# Recognizing a strand edge and a polar loop on Gar1

An exposed β-strand offers backbone hydrogen bonds that almost any extended peptide could satisfy, so specific recognition has to come from the side chains around it. At this site on the H/ACA RNA-protein complex protein Gar1 from Sulfolobaceae, those surroundings mix charged groups, nonpolar surface and a polar loop. The binder, a nanobody, must accommodate them all.

Every structure and outcome here is computed, with each effect judged from a predicted interface and nothing measured in the laboratory.

Target sequence: MTRSRLIELGTYEKKTLKNKYLIKANKNDYVHLNPIGKIIIDEQGKRVAKVIDVIGNINEPYILAYPLTEDEPKTKLYLEITNRESKKRRNRR

Starting nanobody: QVQLQESGGGLVQAGGSLRLSCAASGRLDSNPPVGWFRQAPGTEREFVAAIYASDGSTYYADSVKGRFTISIDKAKNTVYLQMNSLKPEDTAVYYCAAIQRVTDSELDRYWGQGTQVTVSS

Backbone model:
Amino acid sequence: MTRSRLIELGTYEKKTLKNKYLIKANKNDYVHLNPIGKIIIDEQGKRVAKVIDVIGNINEPYILAYPLTEDEPKTKLYLEITNRESKKRRNRR
Amino acid sequence: QVQLQESGGGLVQAGGSLRLSCAASGRLDSNPPVGWFRQAPGTEREFVAAIYASDGSTYYADSVKGRFTISIDKAKNTVYLQMNSLKPEDTAVYYCAAIQRVTDSELDRYWGQGTQVTVSS
Repeated sequence: MTRSRLIELGTYEKKTLKNKYLIKANKNDYVHLNPIGKIIIDEQGKRVAKVIDVIGNINEPYILAYPLTEDEPKTKLYLEITNRESKKRRNRR
Repeated sequence: QVQLQESGGGLVQAGGSLRLSCAASGRLDSNPPVGWFRQAPGTEREFVAAIYASDGSTYYADSVKGRFTISIDKAKNTVYLQMNSLKPEDTAVYYCAAIQRVTDSELDRYWGQGTQVTVSS
């Protein structure tokens, strides 16, 4: 049985001049999640983007991401954290 | 925690039909959708279809739109994927997935074991 953890990020805001997605993120400490390179999914579970960077200030964070879709995301977006070995402990025990 | 069991896969000729079932052994949350995904060898798992149990809204990948239909029988706690006009490109292991809310900002997504669909020319 395989499971993955999804952390709410926020919503799509706009496409940048270099054709990247800019996502307005909820106020949260994303640095502890090692977000760069991780996949962003929509509410249907579809892969829509890949994190490039976390930018802005701690009170108004944004996620810069590579598009994986042709159409802009329409739903709340989530950071997917996959356990490569689903039977490993998730805490530090 | 939800346990999911897919069934209904098999070998079918191109142009044929199959219906997949995903039986859940726990309450399906009505807000996050229940969905079908598929994975062919050497590829990443891709989205196929999703349904929201709350209002029956459905969503499909472009590659299956018009050919596949997702539905739910809430009384049986079972999600179905009707697959028509099957093509060899539809060959894959099909997985169902369900989402449970853990906290206000955290969800877990659970997968079944998968069922093989093979479409021959």

Residues are numbered sequentially along each chain, without an antibody numbering scheme. In the starting model, the binder's third complementarity-determining region (CDR3) and the adjoining W111 pair with the backbone of target T2, S4, L6 and E8. Binder CDR1, CDR2 and framework residues meet the target loop from E43 to K46. Each candidate is made from, and compared with, the working design, meaning the best design so far.

## The strand pairing and its surroundings

The first candidate carries R109S in CDR3. Binder R109 pairs with the backbone of target S4, hydrogen-bonds to the backbone of G45 and forms a salt bridge with E80. The serine variant is a far poorer predicted binder, and the model cannot place it with confidence. Serine is probably too short to link the target's strands and loop as arginine does, and it has no charge to offer E80.

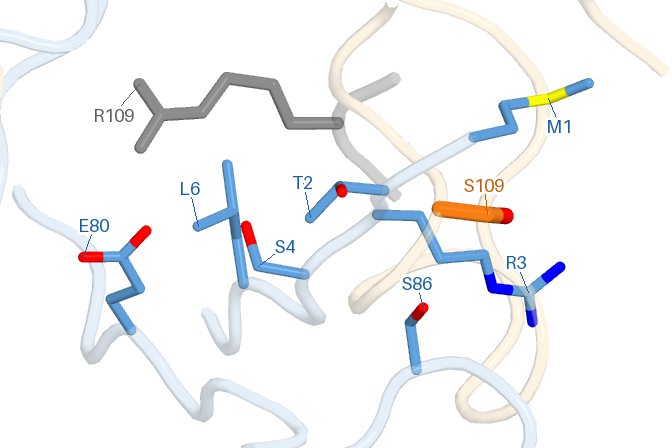
R109S laid onto the earlier design's pose, with the old side chain gray, the new one orange and target residues, including S4, L6 and E80, blue. Here and below, any dashes link polar atoms that lie close in one sampled model; the text goes by what most predictions agree on, which may be fewer bonds.

In CDR2, A50V enlarges an alanine that rests against target Q44. This candidate is predicted to bind more weakly. No reliable complex emerges, but a plausible reading is that a branched side chain crowds the glutamine.

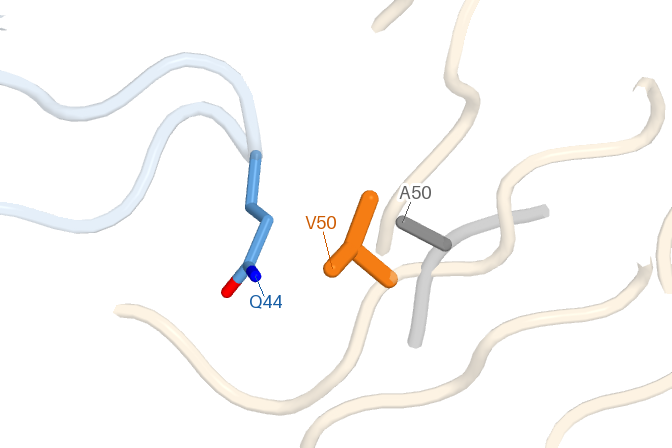
A50V beside target Q44.

D108K reverses the charge of a CDR3 aspartate that forms a salt bridge with target R3. The result is a much poorer predicted binder, whose position on the target is uncertain. With target R3 and R5 both nearby, lysine likely turns attraction into repulsion.

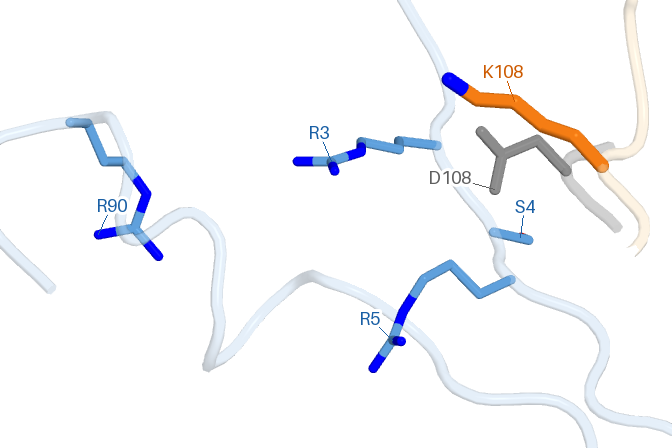
D108K with target R3, S4, R5 and R90.

Binder L107 pairs with the backbone of target L6 while its side chain lies against L6 and Y78. The candidate with its isomer, L107I, is predicted to bind far more weakly and has no well-defined docking. Isoleucine is similarly hydrophobic but branches closer to the backbone, which suggests that this patch discriminates by shape.

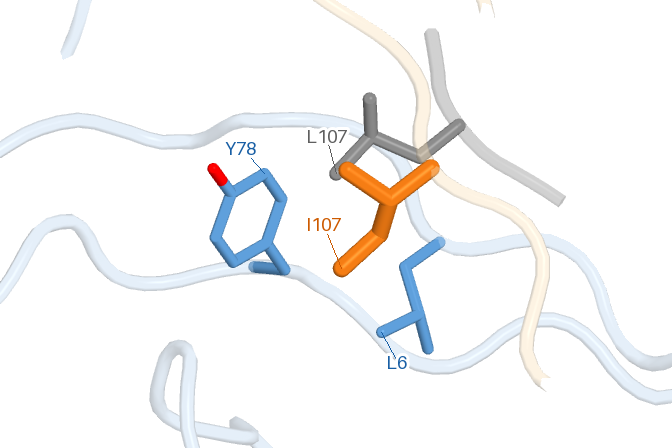
L107I next to target L6 and Y78.

D108Y replaces the aspartate that pairs with target R3 by a neutral aromatic residue. This candidate is a better predicted binder and becomes the working design. The tyrosine lies against both R3 and R5, while binder E106 loses its salt bridge to R5 and its contact with target I7. Aromatic rings associate well with the flat, charged ends and aliphatic stems of arginines, and here that packing appears to outweigh the lost ion pairs.

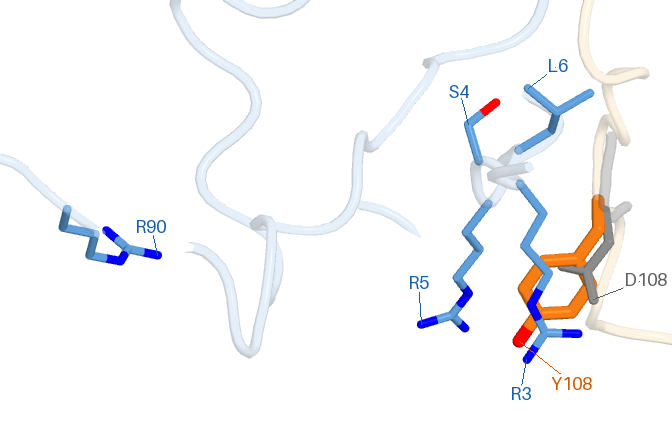
D108Y among target R3, S4, R5, L6 and R90.

## Around the E43–G45 loop

In CDR1, P33V exchanges a proline that sits against target E43 and Q44. The candidate is predicted to bind far more tightly, and V33 joins Y108 in the working design. Valine only grazes the same residues, so direct contacts do not explain the gain. Removing the proline ring may let CDR1 adopt a more suitable conformation.

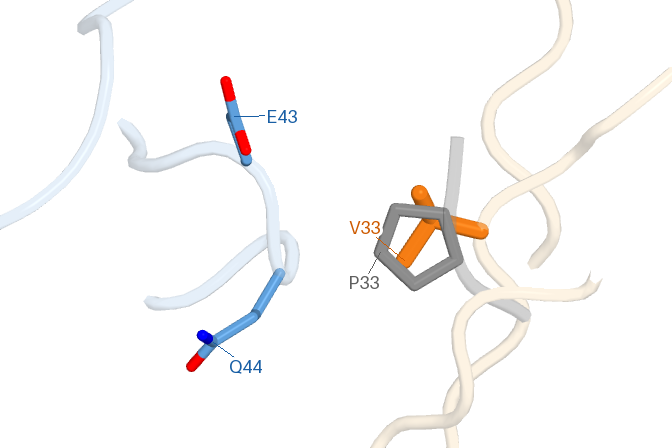
P33V near target E43 and Q44.

A50S adds a hydroxyl to the binder alanine touching target Q44, and gives a poorer predicted binder. Serine still touches Q44, but binder Y52 no longer packs against that glutamine. Taken with the valine result, this points to a snug position where even a modest addition, polar or nonpolar, disturbs the fit.

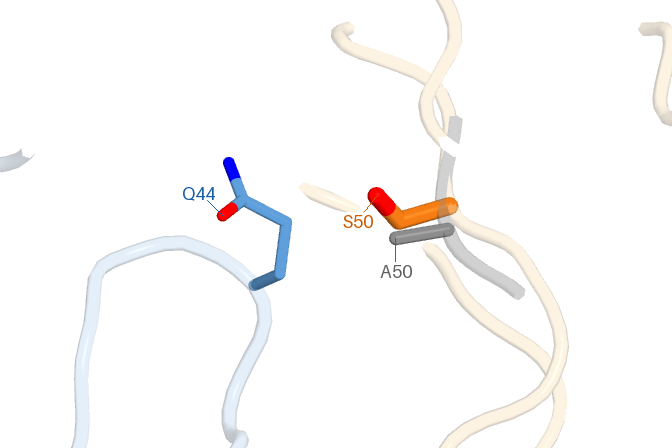
A50S with target Q44.

R109H substitutes histidine for the binder arginine that connects target S4, G45 and E80. This candidate is predicted to bind more weakly. Histidine keeps the backbone pairing with S4 and rests against L6 and G45, and binder W111 gains contact with target T2. However, the hydrogen bond to G45 and the salt bridge to E80 are gone, and the added packing seems to compensate only in part.

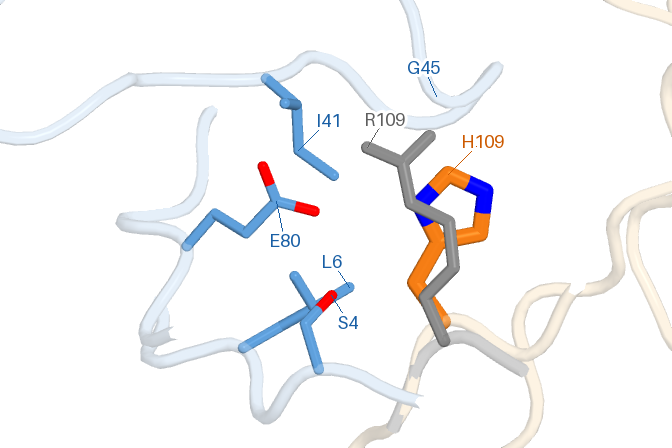
R109H surrounded by target S4, L6, I41, G45 and E80.

Binder Y52, in CDR2, hydrogen-bonds to target E43 and lies against Q44. With Y52D, the nanobody is a poorer predicted binder. The aspartate makes no lasting contact with the target, presumably because it lacks the ring's reach and carries the same charge as E43.

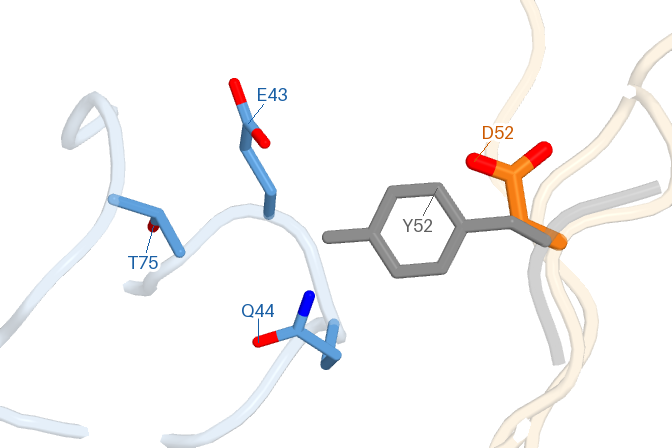
Y52D with target E43, Q44 and T75.

## The arginine face and the CDR1 rim

Y108W enlarges the binder ring that lies against target R3 and R5. The tryptophan candidate is predicted to bind much more weakly, and its placement is unreliable. Aromatic character alone therefore seems insufficient: the indole may be too broad for the space, or the tyrosine hydroxyl may matter in a way the contacts do not reveal.

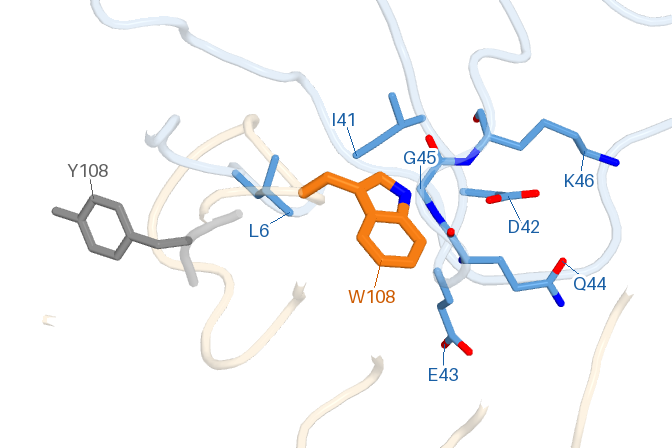
Y108W laid onto the earlier design's pose, with target L6 and I41 through K46.

P32A changes a CDR1 proline that has no persistent contact with the target. The candidate is a better predicted binder, so the working design now carries P32A/P33V/D108Y. Alanine makes no persistent contact either, but binder Y52 gains a hydrogen bond to target Q44. The benefit is probably indirect, with a less constrained CDR1 allowing nearby side chains to settle around the target loop.

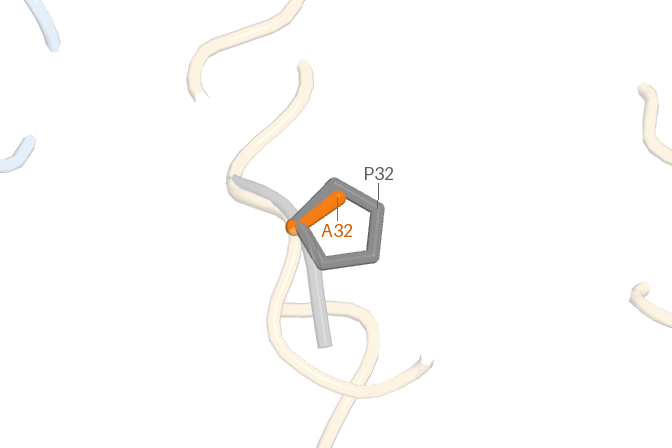
P32A, with no target residue close enough to be drawn.

## CDR3 side chains around L6

R109T puts a short, β-branched residue in place of the binder arginine that engages target S4, G45 and E80. It yields a far poorer predicted binder. Only the backbone pairing with S4 survives at this position, and binder I99 loses its contact with target L6. Threonine generally suits β-strands, so the result implies that strand pairing is not enough. Serine, histidine and threonine all lack arginine's combination of length and dependable positive charge.

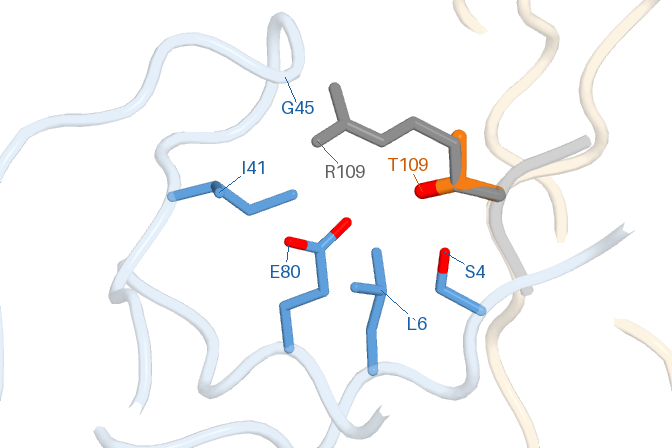
R109T with target S4, L6, I41, G45 and E80.

L107F introduces a ring where the binder leucine pairs with target L6 and touches L6 and Y78. The candidate is predicted to bind far more weakly. Phenylalanine retains the same backbone pairing and packing partners, so the contacts leave the loss unexplained. As with isoleucine, the likeliest inference is that leucine's particular shape fits best.

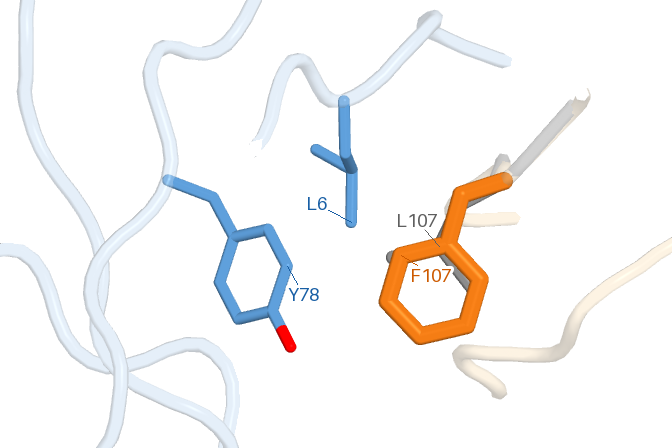
L107F against target L6 and Y78.

Near the start of CDR3, binder I99 also leans on target L6. The substitution I99T makes a much poorer predicted binder, for which the model finds no convincing arrangement. Threonine keeps the β-branch but is smaller and more polar, so it probably covers the target leucine less well.

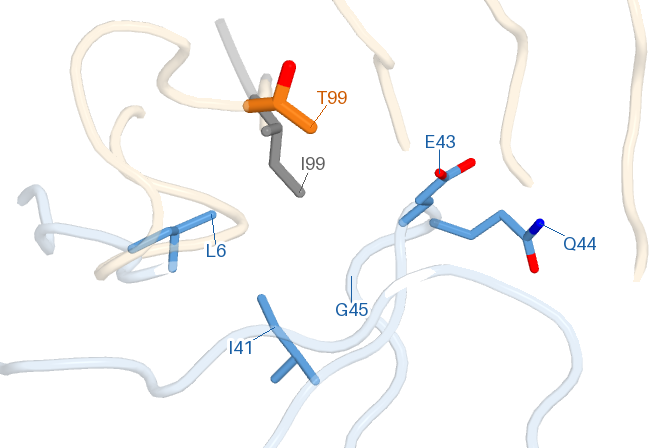
I99T laid onto the earlier design's pose, near target L6, I41, E43, Q44 and G45.

## From R3 across to the loop

Y110H alters a CDR3 tyrosine that rests on target R3. The candidate is predicted to bind about as tightly as the working design, which keeps its tyrosine. Histidine also rests on R3, suggesting that either flat ring can supply this contact.

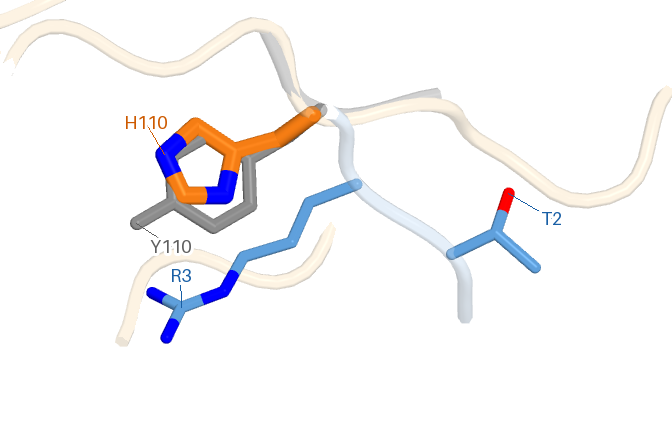
Y110H beside target T2 and R3.

V33N places an amide where the binder valine lightly brushes target E43 and Q44. This is a poorer predicted binder. Asparagine hydrogen-bonds to the E43 backbone, and binder Y52 turns to that backbone too, giving up its earlier hydrogen bonds to E43 and Q44. Binder A50 also loses touch with Q44. The new hydrogen bonds appear to be worth less than the arrangement they displace.

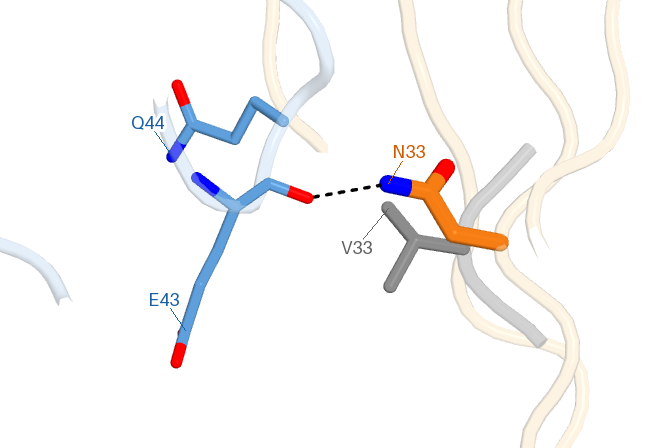
V33N with target E43 and Q44.

I99N swaps the binder isoleucine on target L6 for a polar side chain. The candidate is predicted to bind much more weakly, with no dependable model of the complex. Like the threonine result, this suggests a need for nonpolar bulk, since an amide placed against leucine gives up water without gaining a hydrogen-bonding partner in that side chain.

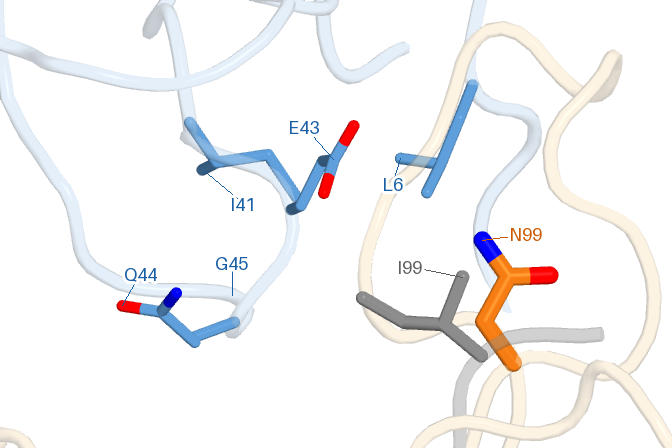
I99N laid onto the earlier design's pose, near target L6, I41, E43, Q44 and G45.

## The interface as a whole

The best design overall carries P32A/P33V/D108Y. It is a far better predicted binder than the starting nanobody, and its interface is modelled with confidence.

Final nanobody: QVQLQESGGGLVQAGGSLRLSCAASGRLDSNAVVGWFRQAPGTEREFVAAIYASDGSTYYADSVKGRFTISIDKAKNTVYLQMNSLKPEDTAVYYCAAIQRVTDSELYRYWGQGTQVTVSS

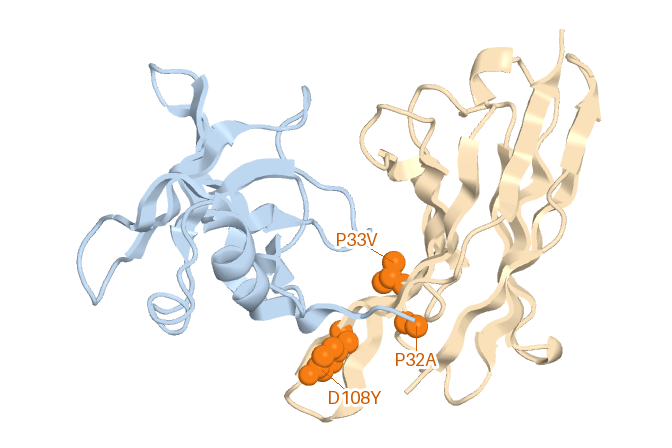
The whole final complex, with the target pale blue, the binder pale orange and the side chains changed by P32A/P33V/D108Y as orange spheres.

The predictions favor a binder that pairs with the target's N-terminal segment, using the backbones of L107, R109 and W111 to meet target L6, S4 and T2. Along this stretch they favor arginine at binder position 109, to reach target G45 and E80, and leucine at 107 with isoleucine at 99, to cover target L6. On the other face, tyrosine at 108 suits target R3 and R5, while position 110 accepts tyrosine or histidine against R3.

At the target loop, the preferred binder residues are a small alanine at 50 and a hydrogen-bonding tyrosine at 52. Binder F37, F47 and Y59 add aromatic packing there, although none was varied. In CDR1, alanine at 32 and valine at 33 are favored over proline despite making little or no direct contact.

The predictions argue against shorter side chains at binder position 109, isoleucine or phenylalanine at 107, lysine or tryptophan at 108, and polar residues at 99. Near the loop, they disfavor enlarging position 50, placing aspartate at 52 and introducing asparagine at 33.